Q: What surface of the target does this minibinder cover?

A: A mostly helical face of the 4Fe-4S Wbl-type domain-containing protein from Aquamicrobium defluvii. Two binder helices lie across a strip of aromatic and aliphatic side chains bordered by charged ones. All structures and binding outcomes here are computed rather than measured, and may be mistaken.

Q: Here is the target sequence: MFPVRRWPLTDLVWRQFETFDLVMELARVDMACAARMDGGKAMAEARRTCLHCQVRERCRSLLARGAHPGEVMAICPNAHFFAQCARMKDHGSAAPDGPR

And here is the 83-residue starting binder: QSKPAEEVKDYFKFFDDFLDEVIEIIKKEMKKIIKEIQDKSPSHKDASKLKKAIEEEPESEIKELKKMLKKFAFKAVEIILNN

Backbone model:
């Protein structure tokens, strides 16, 4: 089964749904938190934002190169949403230069 | 266990409606982009080809896309159920 089609609408939607999940994985987003926020409405709005993203190609290029999460979050319009649900195993690991 | 079951049911209903809305929004955005290209270069072959592909995108392909995208909803549901 091939999830990607040559039709421009299906290709764009599929790519951005996949990209959204890759960014969540990269940013170590707590999926349970994200899925439950506002009864699922917050994640649906975030996915809509990702579909309209003006930096789609830059984002995909960063992901393909294995860029640091900070680089992706600097351009991602969903950075605020992902930060609300980011799960940190040890406090401060996302900001190693900021002890407080 | 009734709380997780209610969250899952609400999530599926919301996600299905969301996918319909997404399809409409993307169609509108793509048509807007095509119009801008045609206004700048009326004989541009790529704009005409893209417009035709969007307008001829079959309902069956859209339905298949929605079915495949529901896998993301199933992934979220599995996580909610496992807490």
């Amino acid at each position: 089964m091939f999830p990607v089609r040559r039709w421009p609408l299906t290709d764009l939607v599929w790519r951005q749904f996949e990209t959204f999940d890759l960014v969540m994985e990269l940013a170590r987003v707590d999926m349970a938190c994200a899925a439950r926020m506002d009864g699922g409405k917050a994640m649906a709005e975030a996915r809509r934002t990702c579909l309209h993203c003006q930096v789609r190609e830059r984002c995909r290029s960063l992901l393909a190169r294995g860029a640091h999460p900070g680089e992706v979050m600097a351009i991602c319009p969903n950075a605020h949403f992902f930060a609300q649900c980011a799960r940190m195993k040890d406090h401060g690991s996302a900001a190693p230069d900021g002890p407080r | 266990q009734s709380k997780p079951a209610e969250e899952v049911k609400d999530y599926f209903k919301f996600f299905d409606d969301f996918l319909d809305e997404v399809i409409e929004i993307i169609k509108k955005e793509m048509k807007k982009i095509i119009k801008e290209i045609q206004d700048k270069s009326p004989s541009h072959k790529d704009a005409s080809k893209l417009k035709k592909a969007i307008e001829e995108e079959p309902e069956s392909e859209i339905k298949e896309l929605k079915k495949m995208l529901k896998k993301f909803a199933f992934k979220a549901v599995e996580i909610i159920l496992n807490n």

How do they meet?

A: The binder's first helix runs from target R36, past F17 and R48, to L9. Its second returns from target W7, along V13, W14 and F17, to D21 and A35.

Q: Each step makes replacements in the best design so far. What does E21->K/V22->M do?

A: It ranks worse. On the first helix, binder E21 forms a salt bridge with target R48, while V22 rests against target V13 and L51. The variant has no reliably predicted placement. Lysine may repel the arginine, or methionine may crowd the site, but their effects cannot be separated.

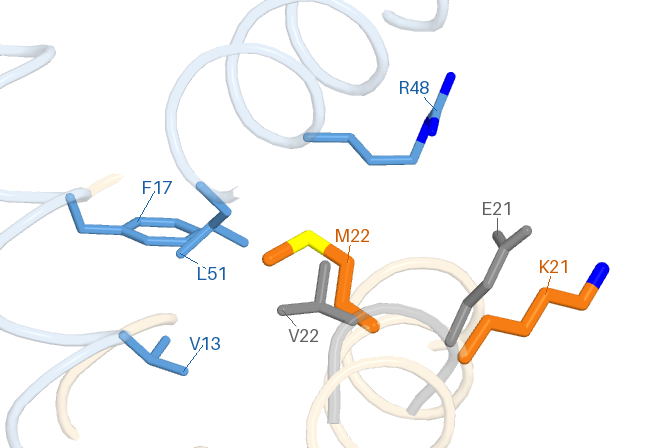
E21->K/V22->M near target V13, R48 and L51, with old side chains gray, new ones orange and target residues blue. These views use one predicted model apiece and draw its polar contacts as dashes; the text goes by what most predictions agree on, which may be fewer bonds.

Q: What about M68->I, on the second helix?

A: That also ranks worse. Binder M68 lies against target W14, and with isoleucine the docking becomes uncertain. A flexible, unbranched chain may follow the tryptophan ring more easily.

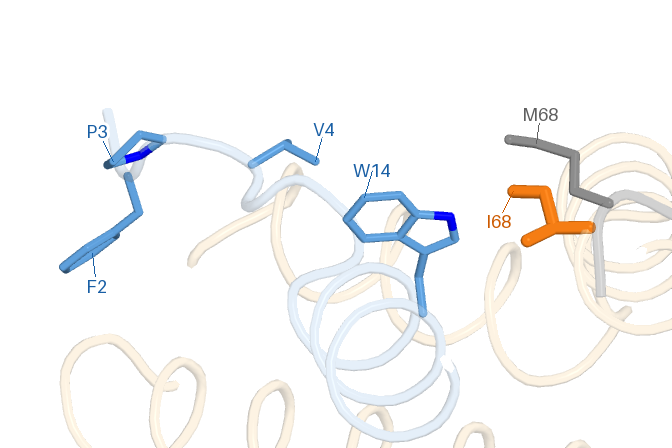
M68->I beside target F2, P3, V4 and W14.

Q: And I26->F, on the first helix?

A: The design ranks worse, so the starting sequence stays. Binder I26 touches target L9, but the phenylalanine's contacts cannot be trusted. Both side chains are hydrophobic, which suggests a problem of size or shape.

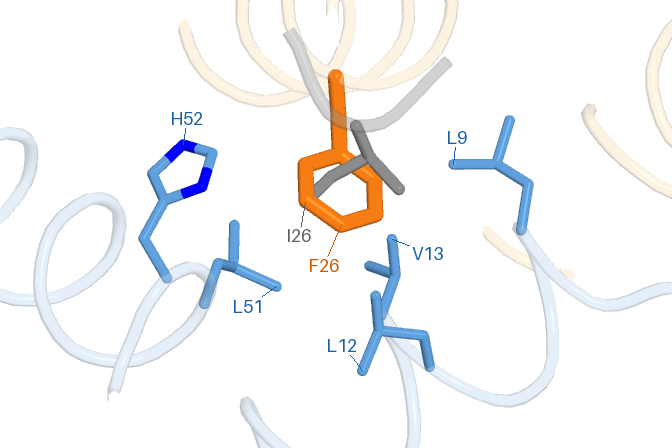
I26->F with target L9, L12, V13, L51 and H52.

Q: How does P58->F fare?

A: It ranks far better and becomes the best design so far. Both side chains contact target W7 from the second helix. Phenylalanine plausibly offers the tryptophan a broader surface, and removing proline may steady the helix. At the far end, binder N83 gains contact with target A32, while binder I80 stops packing against target R36.

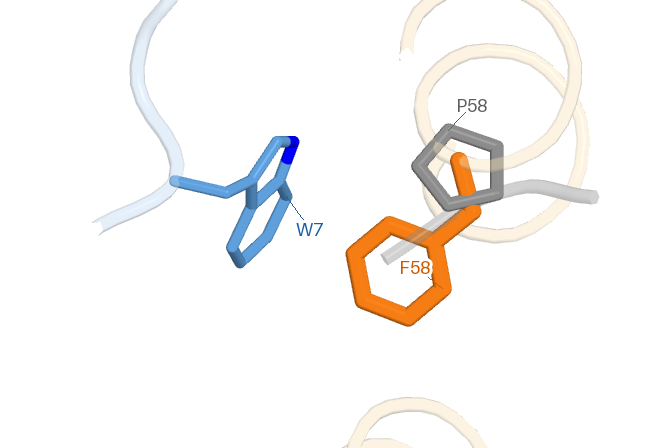
P58->F beside target W7.

Q: What follows from I25->E?

A: The ranking is about level, and I25 stays. The isoleucine only grazes target L9, and the glutamate only grazes target H52, so this position seems peripheral enough to accept a charge. Binder N83 loses its contact with target A32.

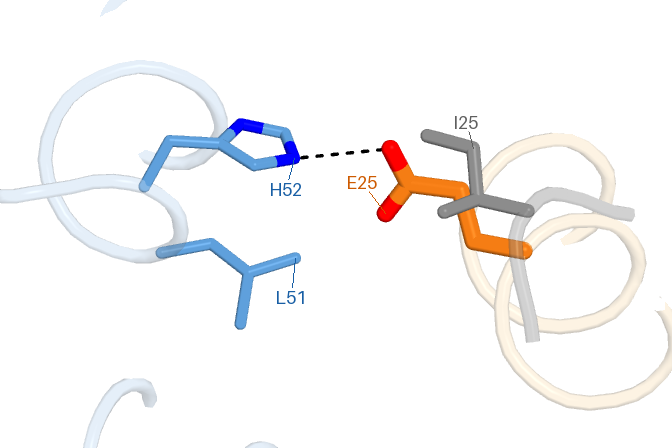
I25->E near target L51 and H52.

Q: What about F72->M/K75->F?

A: This pair ranks far worse. On the second helix, binder F72 sits against target F17, E18 and D21, and binder K75 forms a salt bridge with that aspartate. No dependable complex emerges for the variant. It gives up both an aromatic contact and a charge pair, and either loss could matter.

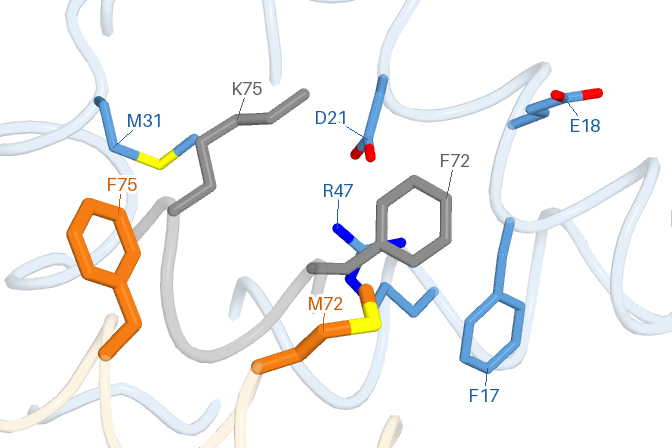
F72->M/K75->F with target F17, E18, D21, M31 and R47.

Q: And L65->P/F72->H?

A: Far worse again. Binder L65 nestles among target T10, V13 and W14, whereas proline keeps no lasting contact and may distort the helix. Binder H72 hydrogen-bonds to target D21 but leaves F17 and E18. Binder E29 picks up contacts with target W7 and L9, yet these apparently cannot offset the disruption along the hydrophobic strip.

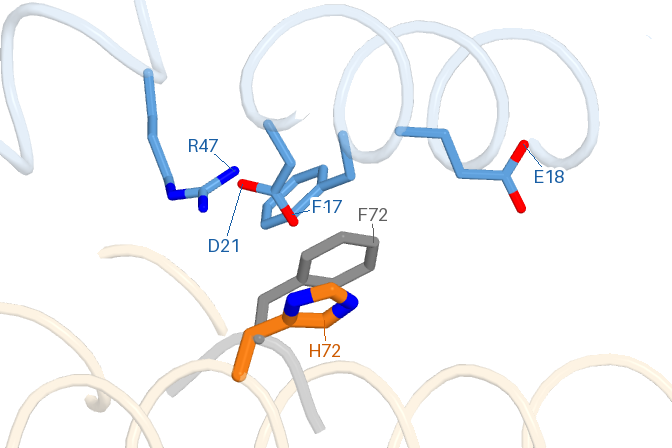
F72->H with target F17, E18, D21 and R47.

Q: What happens with E7->Y/L65->V?

A: It ranks far worse, leaving P58->F the only replacement kept so far. Tyrosine cannot reproduce the salt bridge from binder E7 to target R36. Valine is shorter than the leucine that reaches target T10, V13 and W14, and less suited to a helix. These are only possible causes, since the variant cannot be placed with confidence.

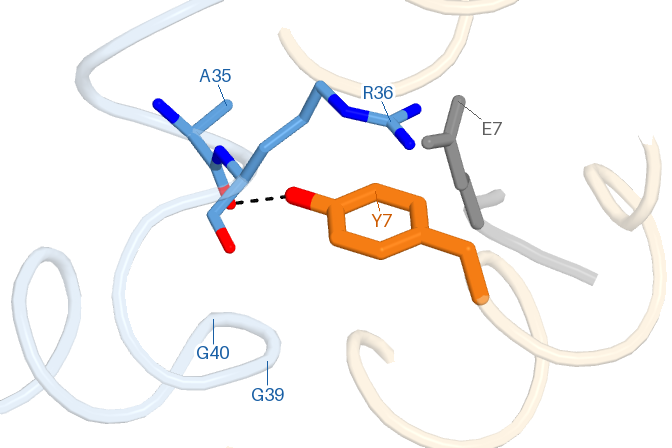
E7->Y near target A35, R36, G39 and G40.

Q: How about I26->L/S60->E?

A: The pair ranks better, and both replacements are carried forward. Binder I26 touches target L9 and T10 at this stage, and leucine adds V13, although binder L69 loses that same partner. Position 60 has no consistent target contact either way. Leucine may fit where the bulkier phenylalanine does not, but an indirect contribution from glutamate remains possible.

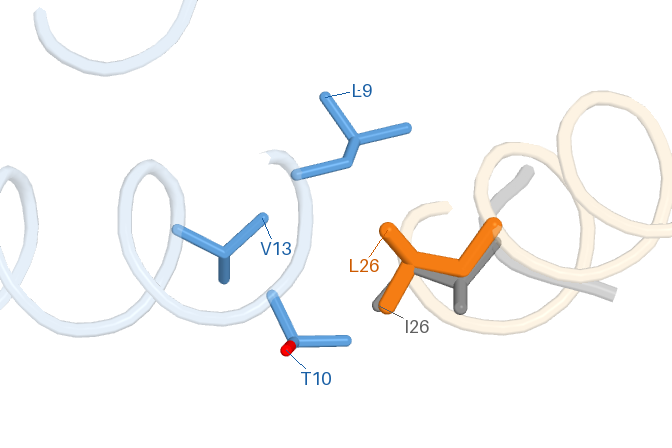
I26->L with target L9, T10 and V13.

Q: What does E61->N do?

A: It makes little difference to the ranking and is not kept. Binder E61 lies against target R6, W7 and T10, hydrogen-bonding to T10 and to the backbone of the other two. Asparagine loses those bonds and touches target F2 and W7. The contacts do not explain why this costs so little.

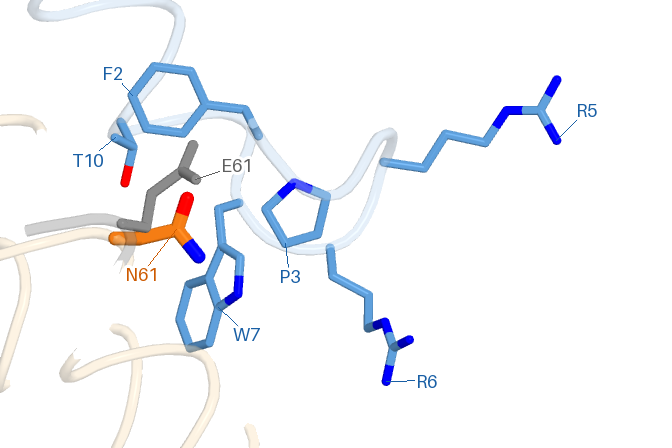
E61->N with target F2, R6, W7 and T10.

Q: And D10->F/F14->H/F18->D, all on the first helix?

A: This step ranks far worse. Binder D10 only skims target G39, but F14 covers target G39, G40 and K41, and F18 meets target F17, R47 and R48. The new arrangement is too uncertain to read. Burying aspartate in place of a ring could be costly, though no single replacement can be blamed.

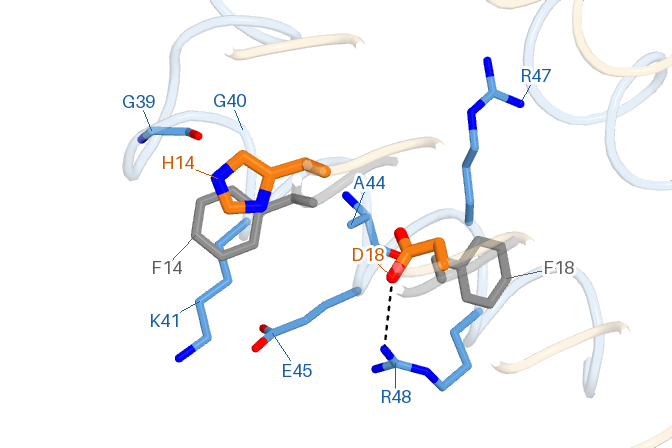
F14->H/F18->D near target G39, G40, K41, R47 and R48.

Q: What about E7->I alone?

A: It ranks worse. Isoleucine still touches target R36 but cannot form the salt bridge, and binder I80 loses its backbone hydrogen bond to the same arginine. This suggests that charge pairing there offers more than packing alone.

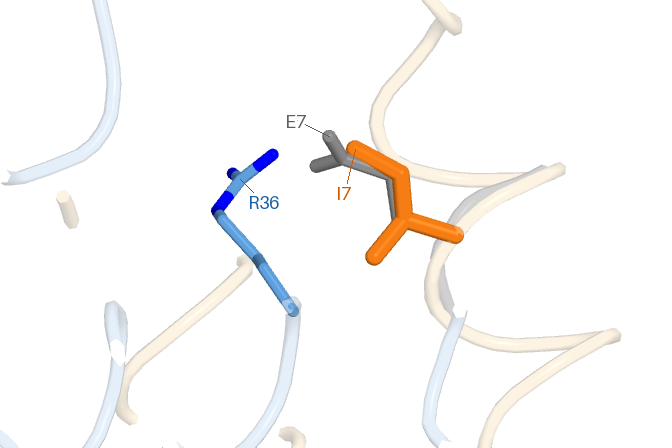
E7->I beside target R36.

Q: How does M30->K/I33->Y compare?

A: It ranks better and is now the best design so far. Both first-helix positions touch target W7 before and after. Binder Y33 also leans on target R6 and hydrogen-bonds to it, while lysine's long hydrocarbon stem can plausibly stand in for methionine. The tyrosine is an appealing explanation, but it is not tested alone, and other contacts shift too, with binder L69 regaining target V13.

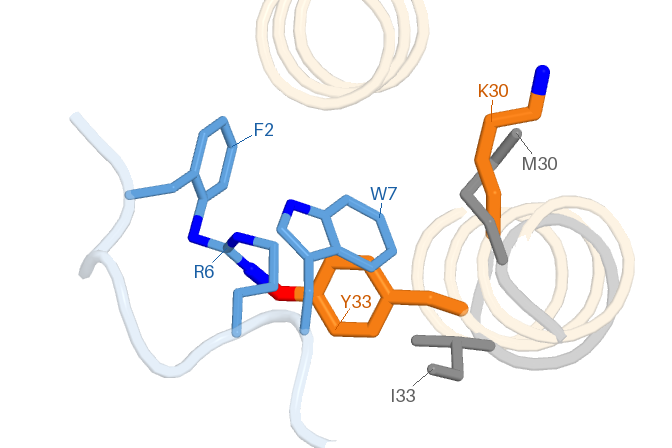
M30->K/I33->Y with target F2, R6 and W7.

Q: What comes of L69->F?

A: The result ranks worse, and leucine stays. Binder L69 contacts target V13 and F17, while phenylalanine keeps only F17. Binder V22 also moves from target V13 to L9, so the larger ring may unsettle the neighboring packing in this design.

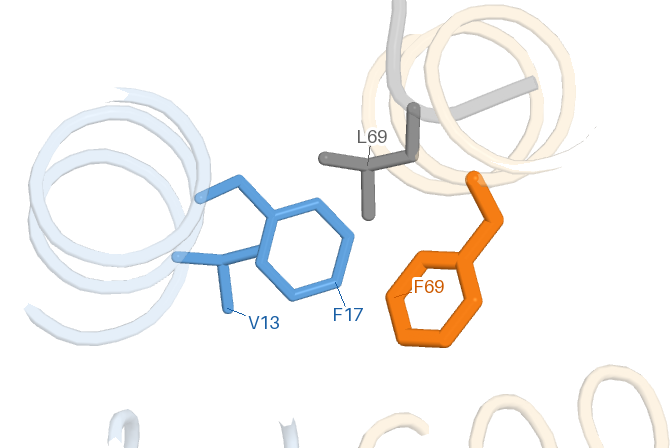
L69->F with target V13 and F17.

Q: And V8->A/F18->L?

A: It roughly ties, and neither replacement is adopted. Binder position 8 has no regular target contact in either form. At position 18, leucine keeps target R47 and R48 but loses F17 and L51. Hydrophobic contact with the arginine stems may be enough here.

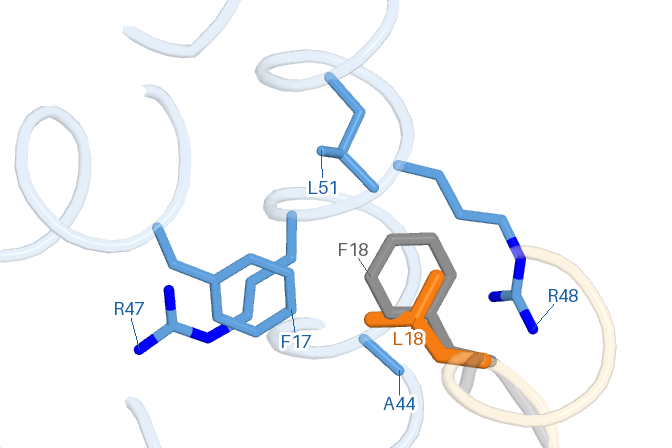
F18->L with target F17, A44, R47, R48 and L51.

Q: What about E7->I/D10->N?

A: That ranks far worse. The salt bridge to target R36 disappears again, though isoleucine touches R36 and G39. Binder N10 turns a glancing contact with target G39 into a hydrogen bond to its backbone and also meets K41. Meanwhile, binder F14 shifts from the target's G39 to K41 stretch toward A44 and R47. The new bond apparently does not compensate for the other changes.

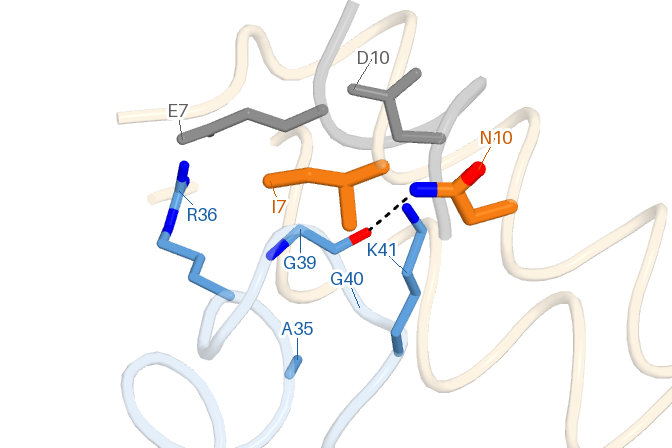
E7->I/D10->N near target R36, G39, G40 and K41.

Q: How does D10->N/E61->N/K67->Q do?

A: It too ranks far worse. Binder position 10 still just brushes target G39, and position 67 remains without a stable target contact. Binder N61 keeps target W7 but loses T10, and binder F18 loses target L51. Such modest changes do not account for the large drop, especially as E61->N alone is neutral in an earlier design.

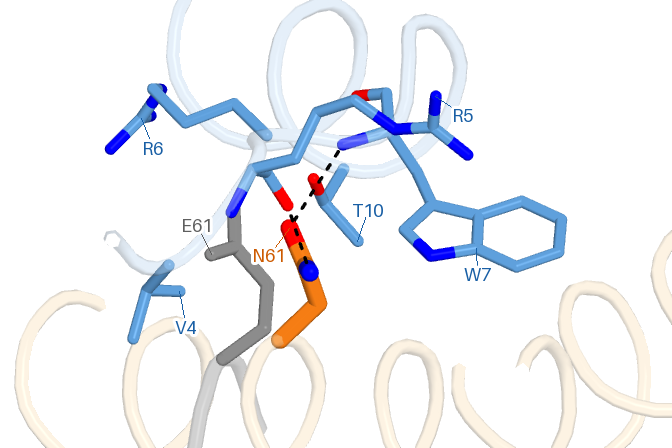
E61->N with target R5, R6, W7 and T10.

Q: And Y11->T/F14->A/L69->F?

A: Together they rank better, and all three are kept. Binder Y11 rests on target A35 and M43, whereas threonine hydrogen-bonds to the backbone of target G40. Alanine gives up the hold of binder F14 on target G39, G40 and K41, only brushing K41 and A44. Binder F69 retains both target V13 and F17 this time. Nearby, binder E7, D10 and F15 gain target G39, K41 and M43, respectively. Since L69->F alone ranks worse, the smaller side chains may let the helices settle in a way that accommodates the ring.

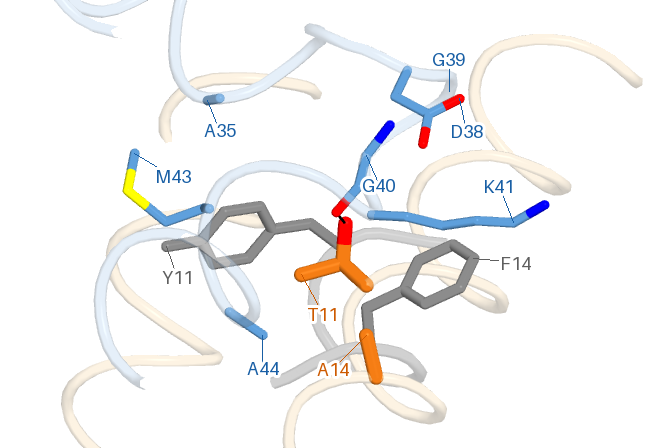
Y11->T/F14->A with target A35, G39, G40, K41, M43 and A44.

Q: Which design is best overall?

A: The one carrying Y11->T/F14->A/I26->L/M30->K/I33->Y/P58->F/S60->E/L69->F. It ranks far better than the start, and its interface is predicted with confidence.

Its sequence is: QSKPAEEVKDTFKAFDDFLDEVIEILKKEKKKYIKEIQDKSPSHKDASKLKKAIEEEFEEEIKELKKMFKKFAFKAVEIILNN

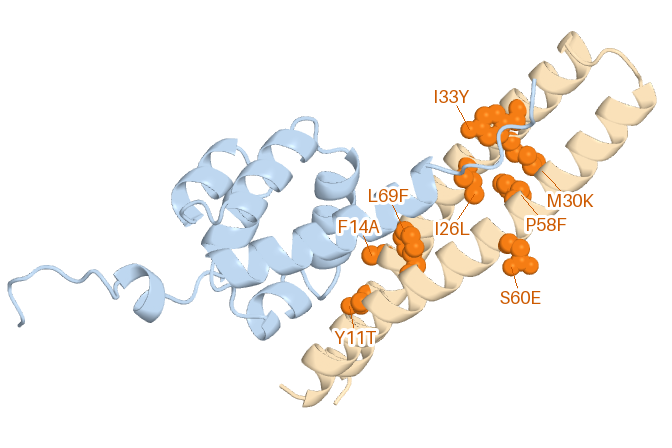
The final complex, with the target pale blue, the binder pale orange and side chains that differ from the start as orange spheres.

Q: What does this target want from a binder?

A: The predictions favor surrounding target W7. Phenylalanine at binder position 58 is the clearest single gain, and binder L26, K30, Y33, I54, E57 and E61 join it around that ring. Along target L9, V13, W14 and F17, they favor well-fitted hydrophobic side chains: binder V22, L26, L65, M68 and F72. Binder position 18 accepts phenylalanine or leucine against target R47 and R48. Binder F15, I79 and I80 add further hydrophobic contact, though no step tests them.

At the edges, the favored designs keep three salt bridges, from binder E7, E21 and K75 to target R36, R48 and D21, respectively. Only the first is tested by a lone replacement. Near the target's glycine loop, the small binder residues T11 and A14 are favored in combination with F69.

The predictions argue against removing those charge pairs, against phenylalanine at binder position 26 or isoleucine at 68, and against L69->F on its own. Combinations that put proline or valine at 65, put aspartate at 18 or replace F72 also fare poorly, as do both that contain D10->N.